# Mutations in an antibody Fv against a lipoyl-binding domain

The binder covers a surface of loops, strand segments and a small helical patch on a lipoyl-binding domain-containing protein from Pseudomonadota. All structures and binding outcomes here are computed predictions, not assay measurements.

Target sequence: MADLVVSSGFWVTRMLPEGTVEKWLVADGADVASDDPLVDLRIENQLVRLKSPDTGRLTIFAQQNSIVEPGTVVARVSHA

Starting Fv: VH: EVQLQQSGPVLVKPGASVKISCKASGYDFTKGNIHWVRQSNGKSLEWIGRIEPSTDYTSYKHNFKDKASLTVDKSSSTAYMELHSLTSEDSAVYYCARLSFGYWGQGTTLTVSS VL: QAVVTQESALTTSPGETVTLTCRSSTGAITEDTVVNWVQEKPDHLFTGLIAGTRVPIPGVPARFSGSLIGDKAALTITGAQTEDEAIYFCALLYNSLWVFGGGTKLTVL

Modelled complex:
Amino acid sequence: MADLVVSSGFWVTRMLPEGTVEKWLVADGADVASDDPLVDLRIENQLVRLKSPDTGRLTIFAQQNSIVEPGTVVARVSHA
Amino acid sequence: EVQLQQSGPVLVKPGASVKISCKASGYDFTKGNIHWVRQSNGKSLEWIGRIEPSTDYTSYKHNFKDKASLTVDKSSSTAYMELHSLTSEDSAVYYCARLSFGYWGQGTTLTVSS
Amino acid sequence: QAVVTQESALTTSPGETVTLTCRSSTGAITEDTVVNWVQEKPDHLFTGLIAGTRVPIPGVPARFSGSLIGDKAALTITGAQTEDEAIYFCALLYNSLWVFGGGTKLTVL
């Protein structure tokens, strides 16, 4: 079981420490493999793509348009 | 302006339950986690848990899983924390917060006294 | 179980630079660790200062900055003001759970 966490490294000091979930690339409840692209985040004028931290079943916590911050847990991948 | 307005102070007896509210304004409440934190007389802060309004997903620090229940009412932009089976050790000031603790409610003092 | 340790108290003077630190019992704080800083002023007035190790919250005075120094997280106040007398907490994210430090009481004399 592994959580998908938004890294602090997407922000530099002059930015607003917020972003949004732009689009999920896979459905809630889907089976995913390690390193599969899962979600695009919008952080100012950049898209940041997060990849699956593990192989398993995806549970989405933050839907499209949700606000994310450094440390936001947006999903979990659980072993079947 | 982001504001988190909490319900007023509460005095209850051991064994009671209480529900604390946190009404948000100045941003879209449906977007982003609400965290709950308490401060005890020793001035320590304890993270209790968070709720994601878009899915109602909750997570709790282990020692609060049976103590706290987090909910939201999206139509009123209000987050709630219900605290169960209160003891004197639960006496503290309870806060809601967002933006990973960037913005805080004014606090709700809970006193559990026999 | 992670224990987050901060100096219990520090004293500085107006105009001086002071650095508060935050250490984890589980190992070094790195760029992969999420660190937030919070200020508590008298009568339980909490405000956030820094998110994600180094990013100031909107409205925070420029004298506040966050960084990593060695294996610790640091909050630096460059040119301390008398109104900066407060308690400062760091919070670290471990296994998707937040852990607060014990807080540093900063006195400005």
């Amino acid at each position: 079981m592994a959580d998908l966490v938004v890294s602090s490294g997407f922000w530099v000091t002059r930015m607003l420490p917020e972003g949004t979930v732009e689009k999920w690339l896979v459905a809630d409840g889907a089976d995913v493999a390690s390193d599969d692209p899962l979600v695009d985040l919008r952080i100012e004028n950049q898209l940041v793509r997060l990849k699956s931290p593990d192989t398993g079943r995806l549970t989405i916590f933050a839907q499209q348009n949700s606000i994310v911050e450094p440390g936001t847990v947006v999903a979990r991948v659980s072993h079947a | 302006e982001v504001q988190l307005q909490q319900s007023g102070p509460v005095l209850v007896k051991p064994g009671a339950s209480v529900k604390i509210s946190c009404k948000a304004s100045g941003y879209d409440f449906t977007k982003g986690n609400i965290h709950w934190v308490r401060q005890s007389n020793g001035k320590s802060l304890e993270w209790i848990g968070r709720i994601e309004p878009s899915t109602d997903y909750t997570s709790y620090k282990h020692n609060f899983k049976d103590k706290a229940s987090l909910t939201v009412d999206k139509s009123s932009s209000t987050a709630y924390m219900e605290l169960h089976s209160l003891t004197s050790e639960d006496s503290a000031v309870y806060y809601c917060a967002r933006l990973s603790f960037g913005y805080w409610g004014q606090g709700t003092t809970l006193t559990v006294s026999s | 179980q992670a224990v987050v340790t901060q100096e219990s108290a520090l004293t500085t003077s107006p105009g001086e630079t002071v650095t508060l630190t935050c250490r984890s019992s589980t190992g070094a704080i790195t760029e992969d660790t999420v660190v937030n800083w919070v200020q508590e002023k008298p009568d339980h007035l909490f405000t956030g200062l820094i998110a994600g190790t180094r990013v100031p919250i909107p409205g925070v005075p420029a004298r506040f900055s966050g960084s990593l120094i060695g294996d610790k997280a640091a909050l630096t106040i460059t040119g301390a003001q008398t109104e900066d007398e407060a308690i400062y907490f760091c919070a670290l994210l471990y296994n998707s759970l937040w852990v607060f430090g014990g807080g540093t009481k900063l006195t400005v004399l």

Numbering is sequential along each chain and follows no antibody scheme. Binder residues are marked VH or VL; unmarked residues belong to the target.

## 1. VH G32D / VL T33L

VH Gly32 grazes target Ile67, and VL Thr33 grazes Ser8. The pair probably leaves the binder holding the target far less tightly in the model. No reliable pose emerges, so contacts cannot explain the loss.

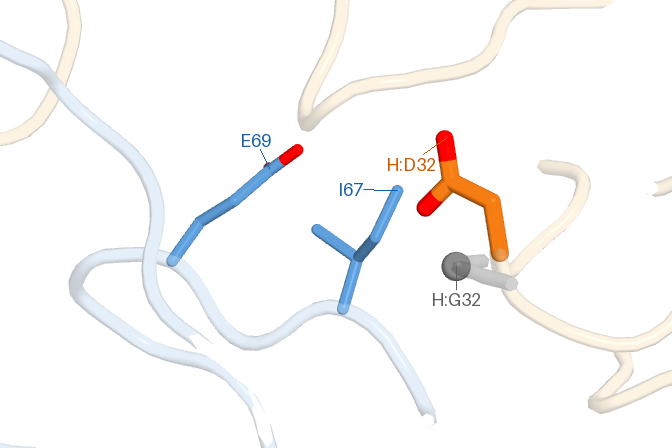
VH G32D near target Ile67 and Glu69, with the old side chain gray, the new one orange and target residues blue. In every panel, a dashed line is a polar contact in that particular model; the text counts only contacts that most of the models share.

## 2. VH S100L

VH Ser100, in CDR-H3, hydrogen-bonds to Glu69 and the Pro70 backbone. The variant's predicted binding falls far below that of the running best. Leucine packs against both residues without those bonds, and the pose shifts, suggesting that a small polar side chain fits better.

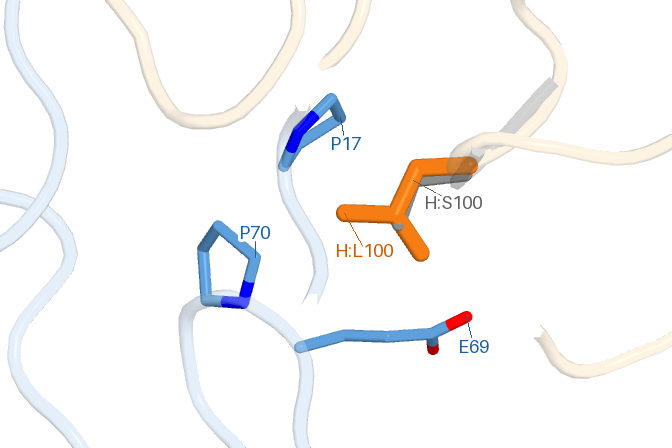
VH S100L near target Pro17, Glu69 and Pro70, with the old binder laid onto the new pose.

## 3. VH E52Y

VH Glu52, in CDR-H2, rests against Ala62. Under this mutation, predicted affinity goes up, and the candidate becomes the running best. Tyrosine contacts Phe61, Ala62 and Val73 and hydrogen-bonds to the Val73 backbone. Its ring likely suits this hydrophobic patch better than a carboxylate does.

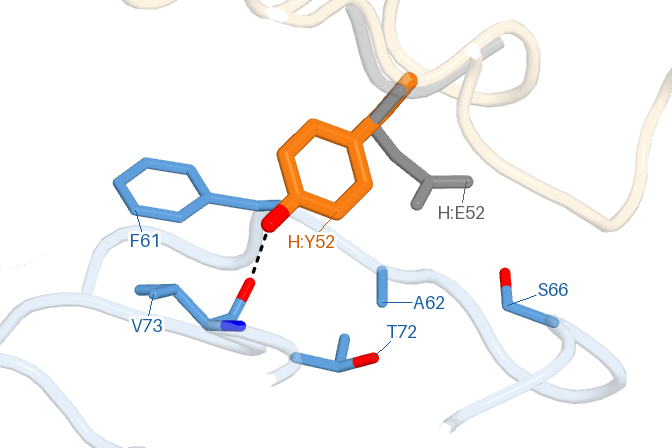
VH E52Y with target Phe61, Ala62 and Val73.

## 4. VH Y52P

VH Tyr52 spans Phe61, Ala62 and Val73. Proline is expected to leave the binder attached far less tightly. It only brushes Phe61, so lost packing and the missing bond to Val73 are likely causes.

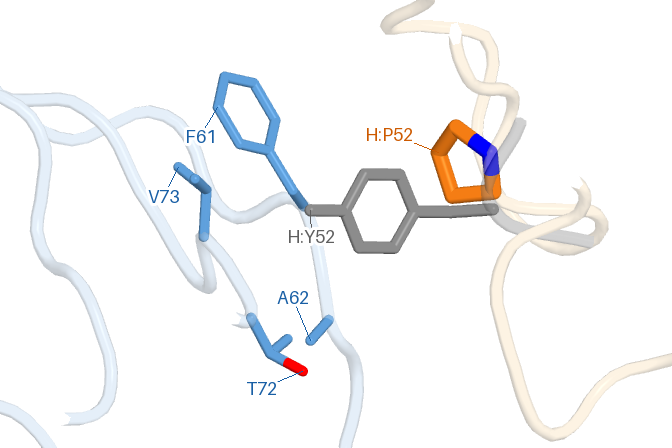
VH Y52P with target Phe61, Ala62 and Val73.

## 5. VL S96E

VL Ser96, in CDR-L3, hydrogen-bonds to Asp3. The variant greatly underperforms the running best in computed binding. Glutamate trades that bond for a salt bridge with Arg76, apparently a poor exchange, perhaps because it also brings negative charge near Asp3.

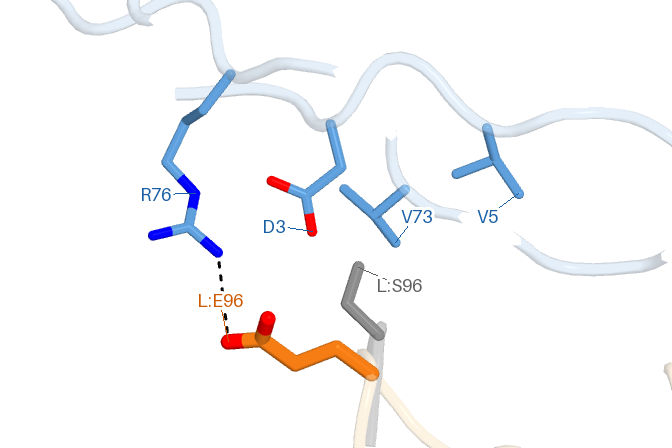
VL S96E with target Asp3, Val5, Val73 and Arg76.

## 6. VH Y52F / VH Y103L

VH Tyr52 bonds to the Val73 backbone, while VH Tyr103 skims Leu16. Under these mutations, predicted affinity goes down. Phenylalanine still contacts Phe61 and Val73 but lacks the hydrogen bond, and leucine makes no lasting contact. The missing hydroxyl may matter, although the pairing prevents assigning the loss.

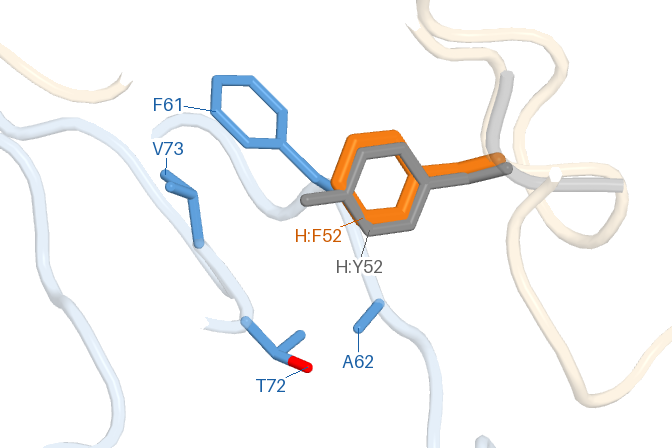
VH Y52F with target Phe61, Ala62 and Val73.

## 7. VH R50Y / VL A51P

In the running best, VH Arg50 lightly touches Val73, and framework residue VL Ala51 lies against Pro17. The pair is predicted to leave binding much weaker. Tyrosine bonds to the Val73 backbone and proline retains Pro17, but the pose shifts and VH Tyr52 loses its own bond to Val73. That rearrangement may outweigh the new contacts.

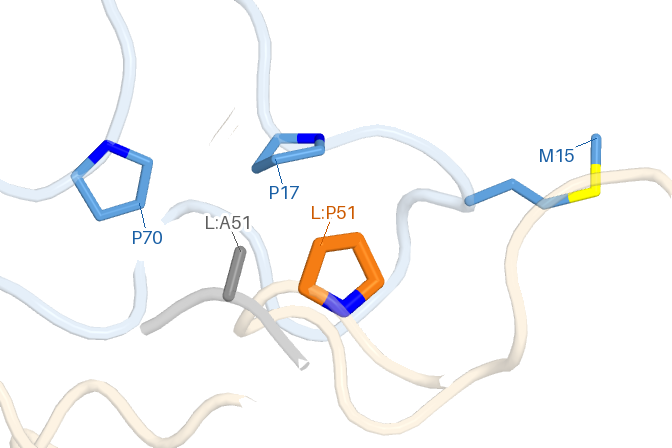
VL A51P with target Met15, Pro17 and Pro70.

## 8. VH Y103F

VH Tyr103, in CDR-H3, only just reaches Leu16. The variant's predicted binding roughly parallels that of the running best, which is retained. Phenylalanine has no stable target contact, suggesting that this peripheral hydroxyl contributes little.

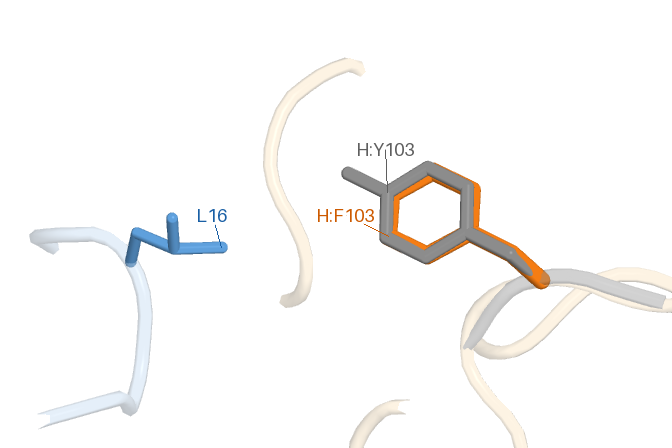
VH Y103F near target Leu16.

## 9. VL P56D

VL Pro56, in CDR-L2, sits against Arg14. Under this mutation, modelled affinity drops sharply. Aspartate forms no lasting contact, even with the oppositely charged Arg14, and the binder adopts a different pose. Proline's packing or rigidity may hold this loop in place.

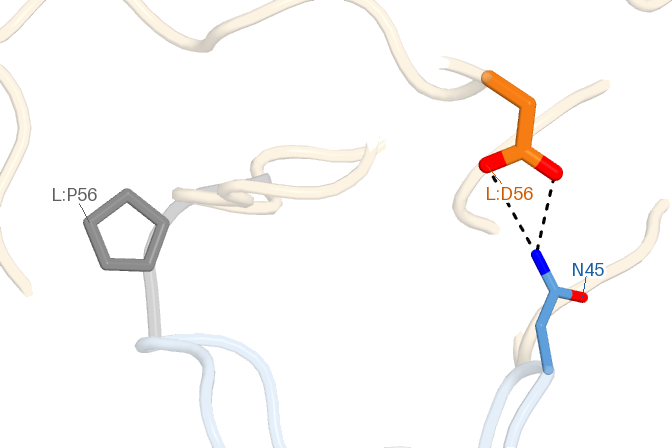
VL P56D and target Asn45, with the old binder laid onto the new pose.

## 10. VH R98E / VL A51Q

VH Arg98 grazes Glu18, Ile67 and Glu69, and VL Ala51 contacts Pro17. The pair is expected to leave the binder holding less tightly. Glutamine keeps the Pro17 contact, while glutamate has no steady partner. Charge reversal beside acidic target residues is a plausible cause, but is not tested alone.

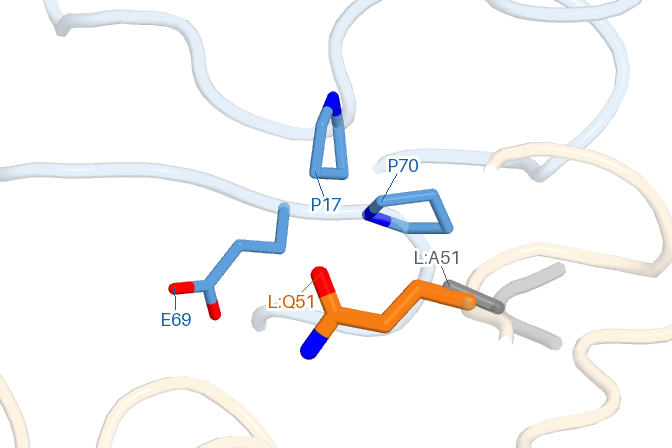
VL A51Q with target Pro17, Glu69 and Pro70.

## 11. VH Y52D / VL P56G

VH Tyr52 covers the Phe61 patch, and VL Pro56 meets Arg14. The variant's computed binding trails the running best by a wide margin. Both replacements make only glancing contacts, and VH Lys31 loses its backbone bond with Ile67. Reduced packing at either site could be responsible.

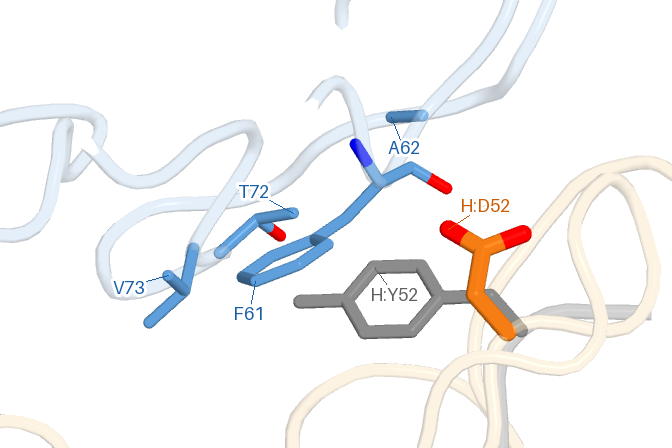
VH Y52D with target Phe61, Ala62 and Val73.

## 12. VL T33D / VL T53I

VL Thr33 in CDR-L1 and VL Thr53 in CDR-L2 both brush the helical Ser8. Under these mutations, predicted affinity rises, and both are carried forward. VL Asp33 hydrogen-bonds to Ser8 through its backbone, VL Ile53 packs against Ser8, and VL Val34 gains contact with Ser7. A closer fit here likely helps, though neither mutation can be credited alone.

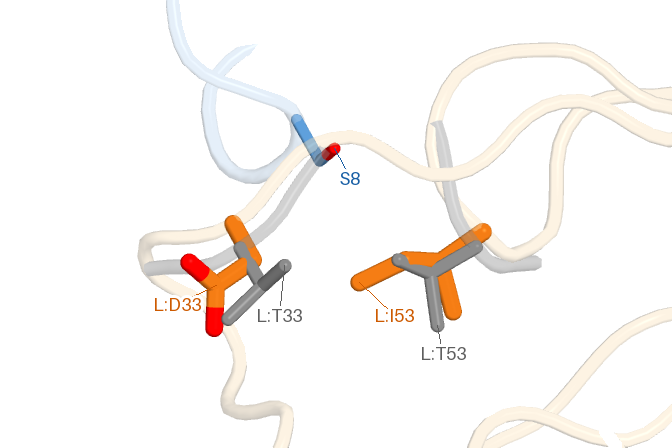
VL T33D / VL T53I around target Ser8.

## 13. VH S54N / VL G52L

VH Ser54 touches Gln63 and bonds to its backbone, while the VL Gly52 backbone bonds to Ser8. The pair probably leaves modelled binding far weaker. No dependable pose is available, so crowding by leucine at the glycine site remains a guess.

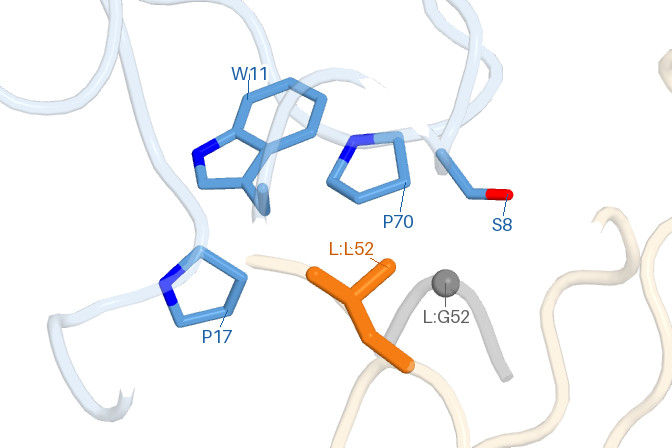
VL G52L with target Ser8, Trp11, Pro17 and Pro70.

## 14. VH N33R / VL W98Y

VH Asn33, in CDR-H1, skims Thr72, and VL Trp98, in CDR-L3, rests on Gly71. The variant outperforms the running best in predicted binding and replaces it. Arginine forms a salt bridge with Glu69 and hydrogen-bonds to Thr72 and the Ile67 backbone, whereas tyrosine only grazes Pro70 and Gly71. The new polar network plausibly outweighs losses such as the VH Ser100 backbone bond to Glu69, but neither mutation is tested separately.

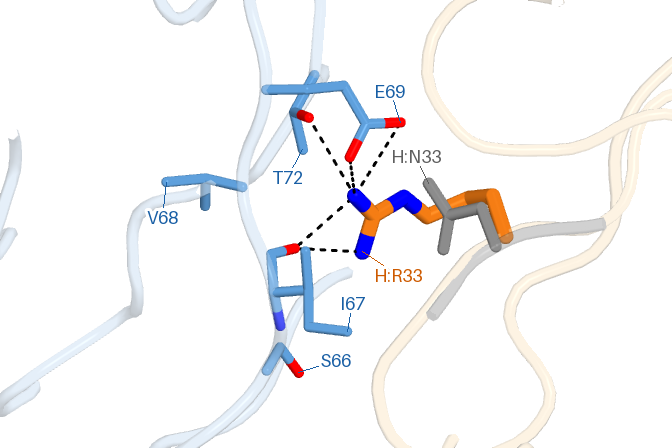
VH N33R with target Ile67, Glu69 and Thr72.

## 15. VL D32H / VL S96M

VL Asp32 lightly touches Ser7, Ser8 and Gly9, and VL Ser96 bonds to Asp3. Under these mutations, computed affinity falls. Histidine keeps the same faint contacts, while methionine lies against Asp3, Val5 and Val73 without the hydrogen bond. Losing that bond may contribute, as with VL S96E.

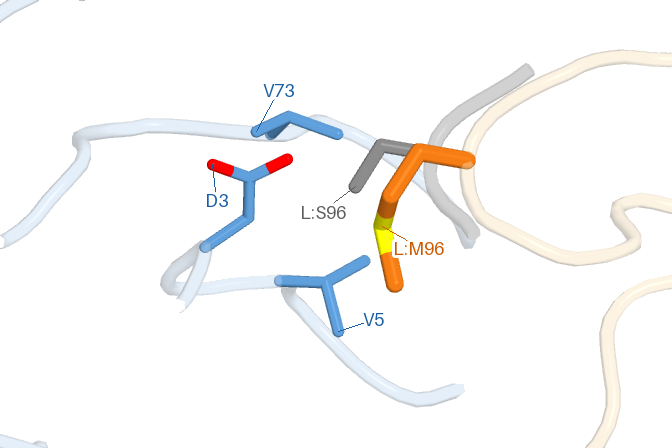
VL S96M with target Asp3, Val5 and Val73.

## 16. VH Y52G / VH R98Y

VH Tyr52 covers Phe61, Ala62 and Val73, and VH Arg98 now forms a salt bridge with Glu18. The pair is predicted to leave the binder holding far less tightly. Glycine has no steady contact, and the new tyrosine merely brushes Glu18 and Ile67. Both the lost packing and the lost charge pair may contribute.

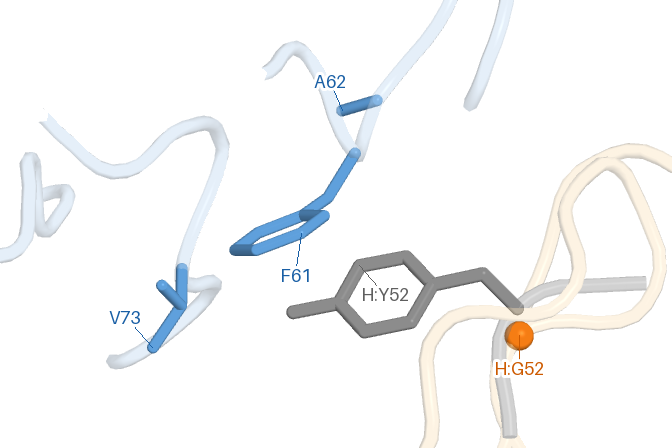
VH Y52G with target Phe61, Ala62 and Val73.

## Overall best design

The best design comes from candidate 14 and carries VH N33R / VH E52Y / VL T33D / VL T53I / VL W98Y. Its predicted binding is far better than that of the starting Fv, and its interface is modelled with confidence.

Final Fv: VH: EVQLQQSGPVLVKPGASVKISCKASGYDFTKGRIHWVRQSNGKSLEWIGRIYPSTDYTSYKHNFKDKASLTVDKSSSTAYMELHSLTSEDSAVYYCARLSFGYWGQGTTLTVSS VL: QAVVTQESALTTSPGETVTLTCRSSTGAITEDDVVNWVQEKPDHLFTGLIAGIRVPIPGVPARFSGSLIGDKAALTITGAQTEDEAIYFCALLYNSLYVFGGGTKLTVL

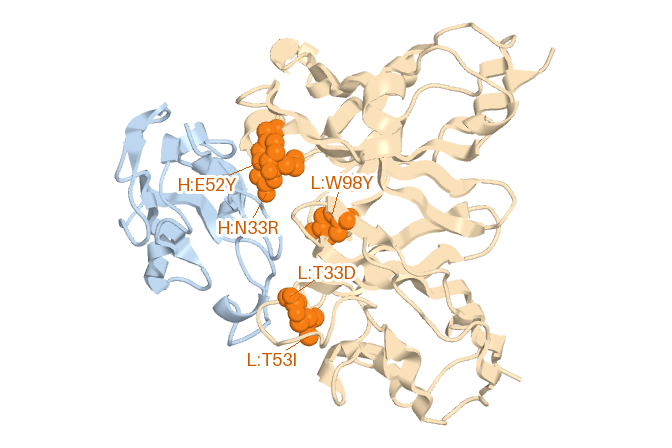
The whole final complex, with the target pale blue, the binder pale orange and side chains that differ from the start as orange spheres.

## What this target wants from a binder

The predictions most clearly favor tyrosine at VH 52, with a ring for Phe61, Ala62 and Val73 and a hydroxyl for the Val73 backbone. They also favor small polar serines at VH 100, beside Pro70, and VL 96, beside Asp3, and proline at VL 56 against Arg14.

Paired mutations give less direct support for arginines at VH 33 and VH 98, facing Glu69 and Glu18, and for VL Asp33 with VL Ile53 around Ser8.

The predictions disfavor small or acidic residues at VH 52, acids at VL 56 or VL 96, and trading the serines' hydrogen bonds for hydrophobic bulk. Enlarging VH Gly32 or VL Gly52 also looks risky, although each is changed only alongside another mutation.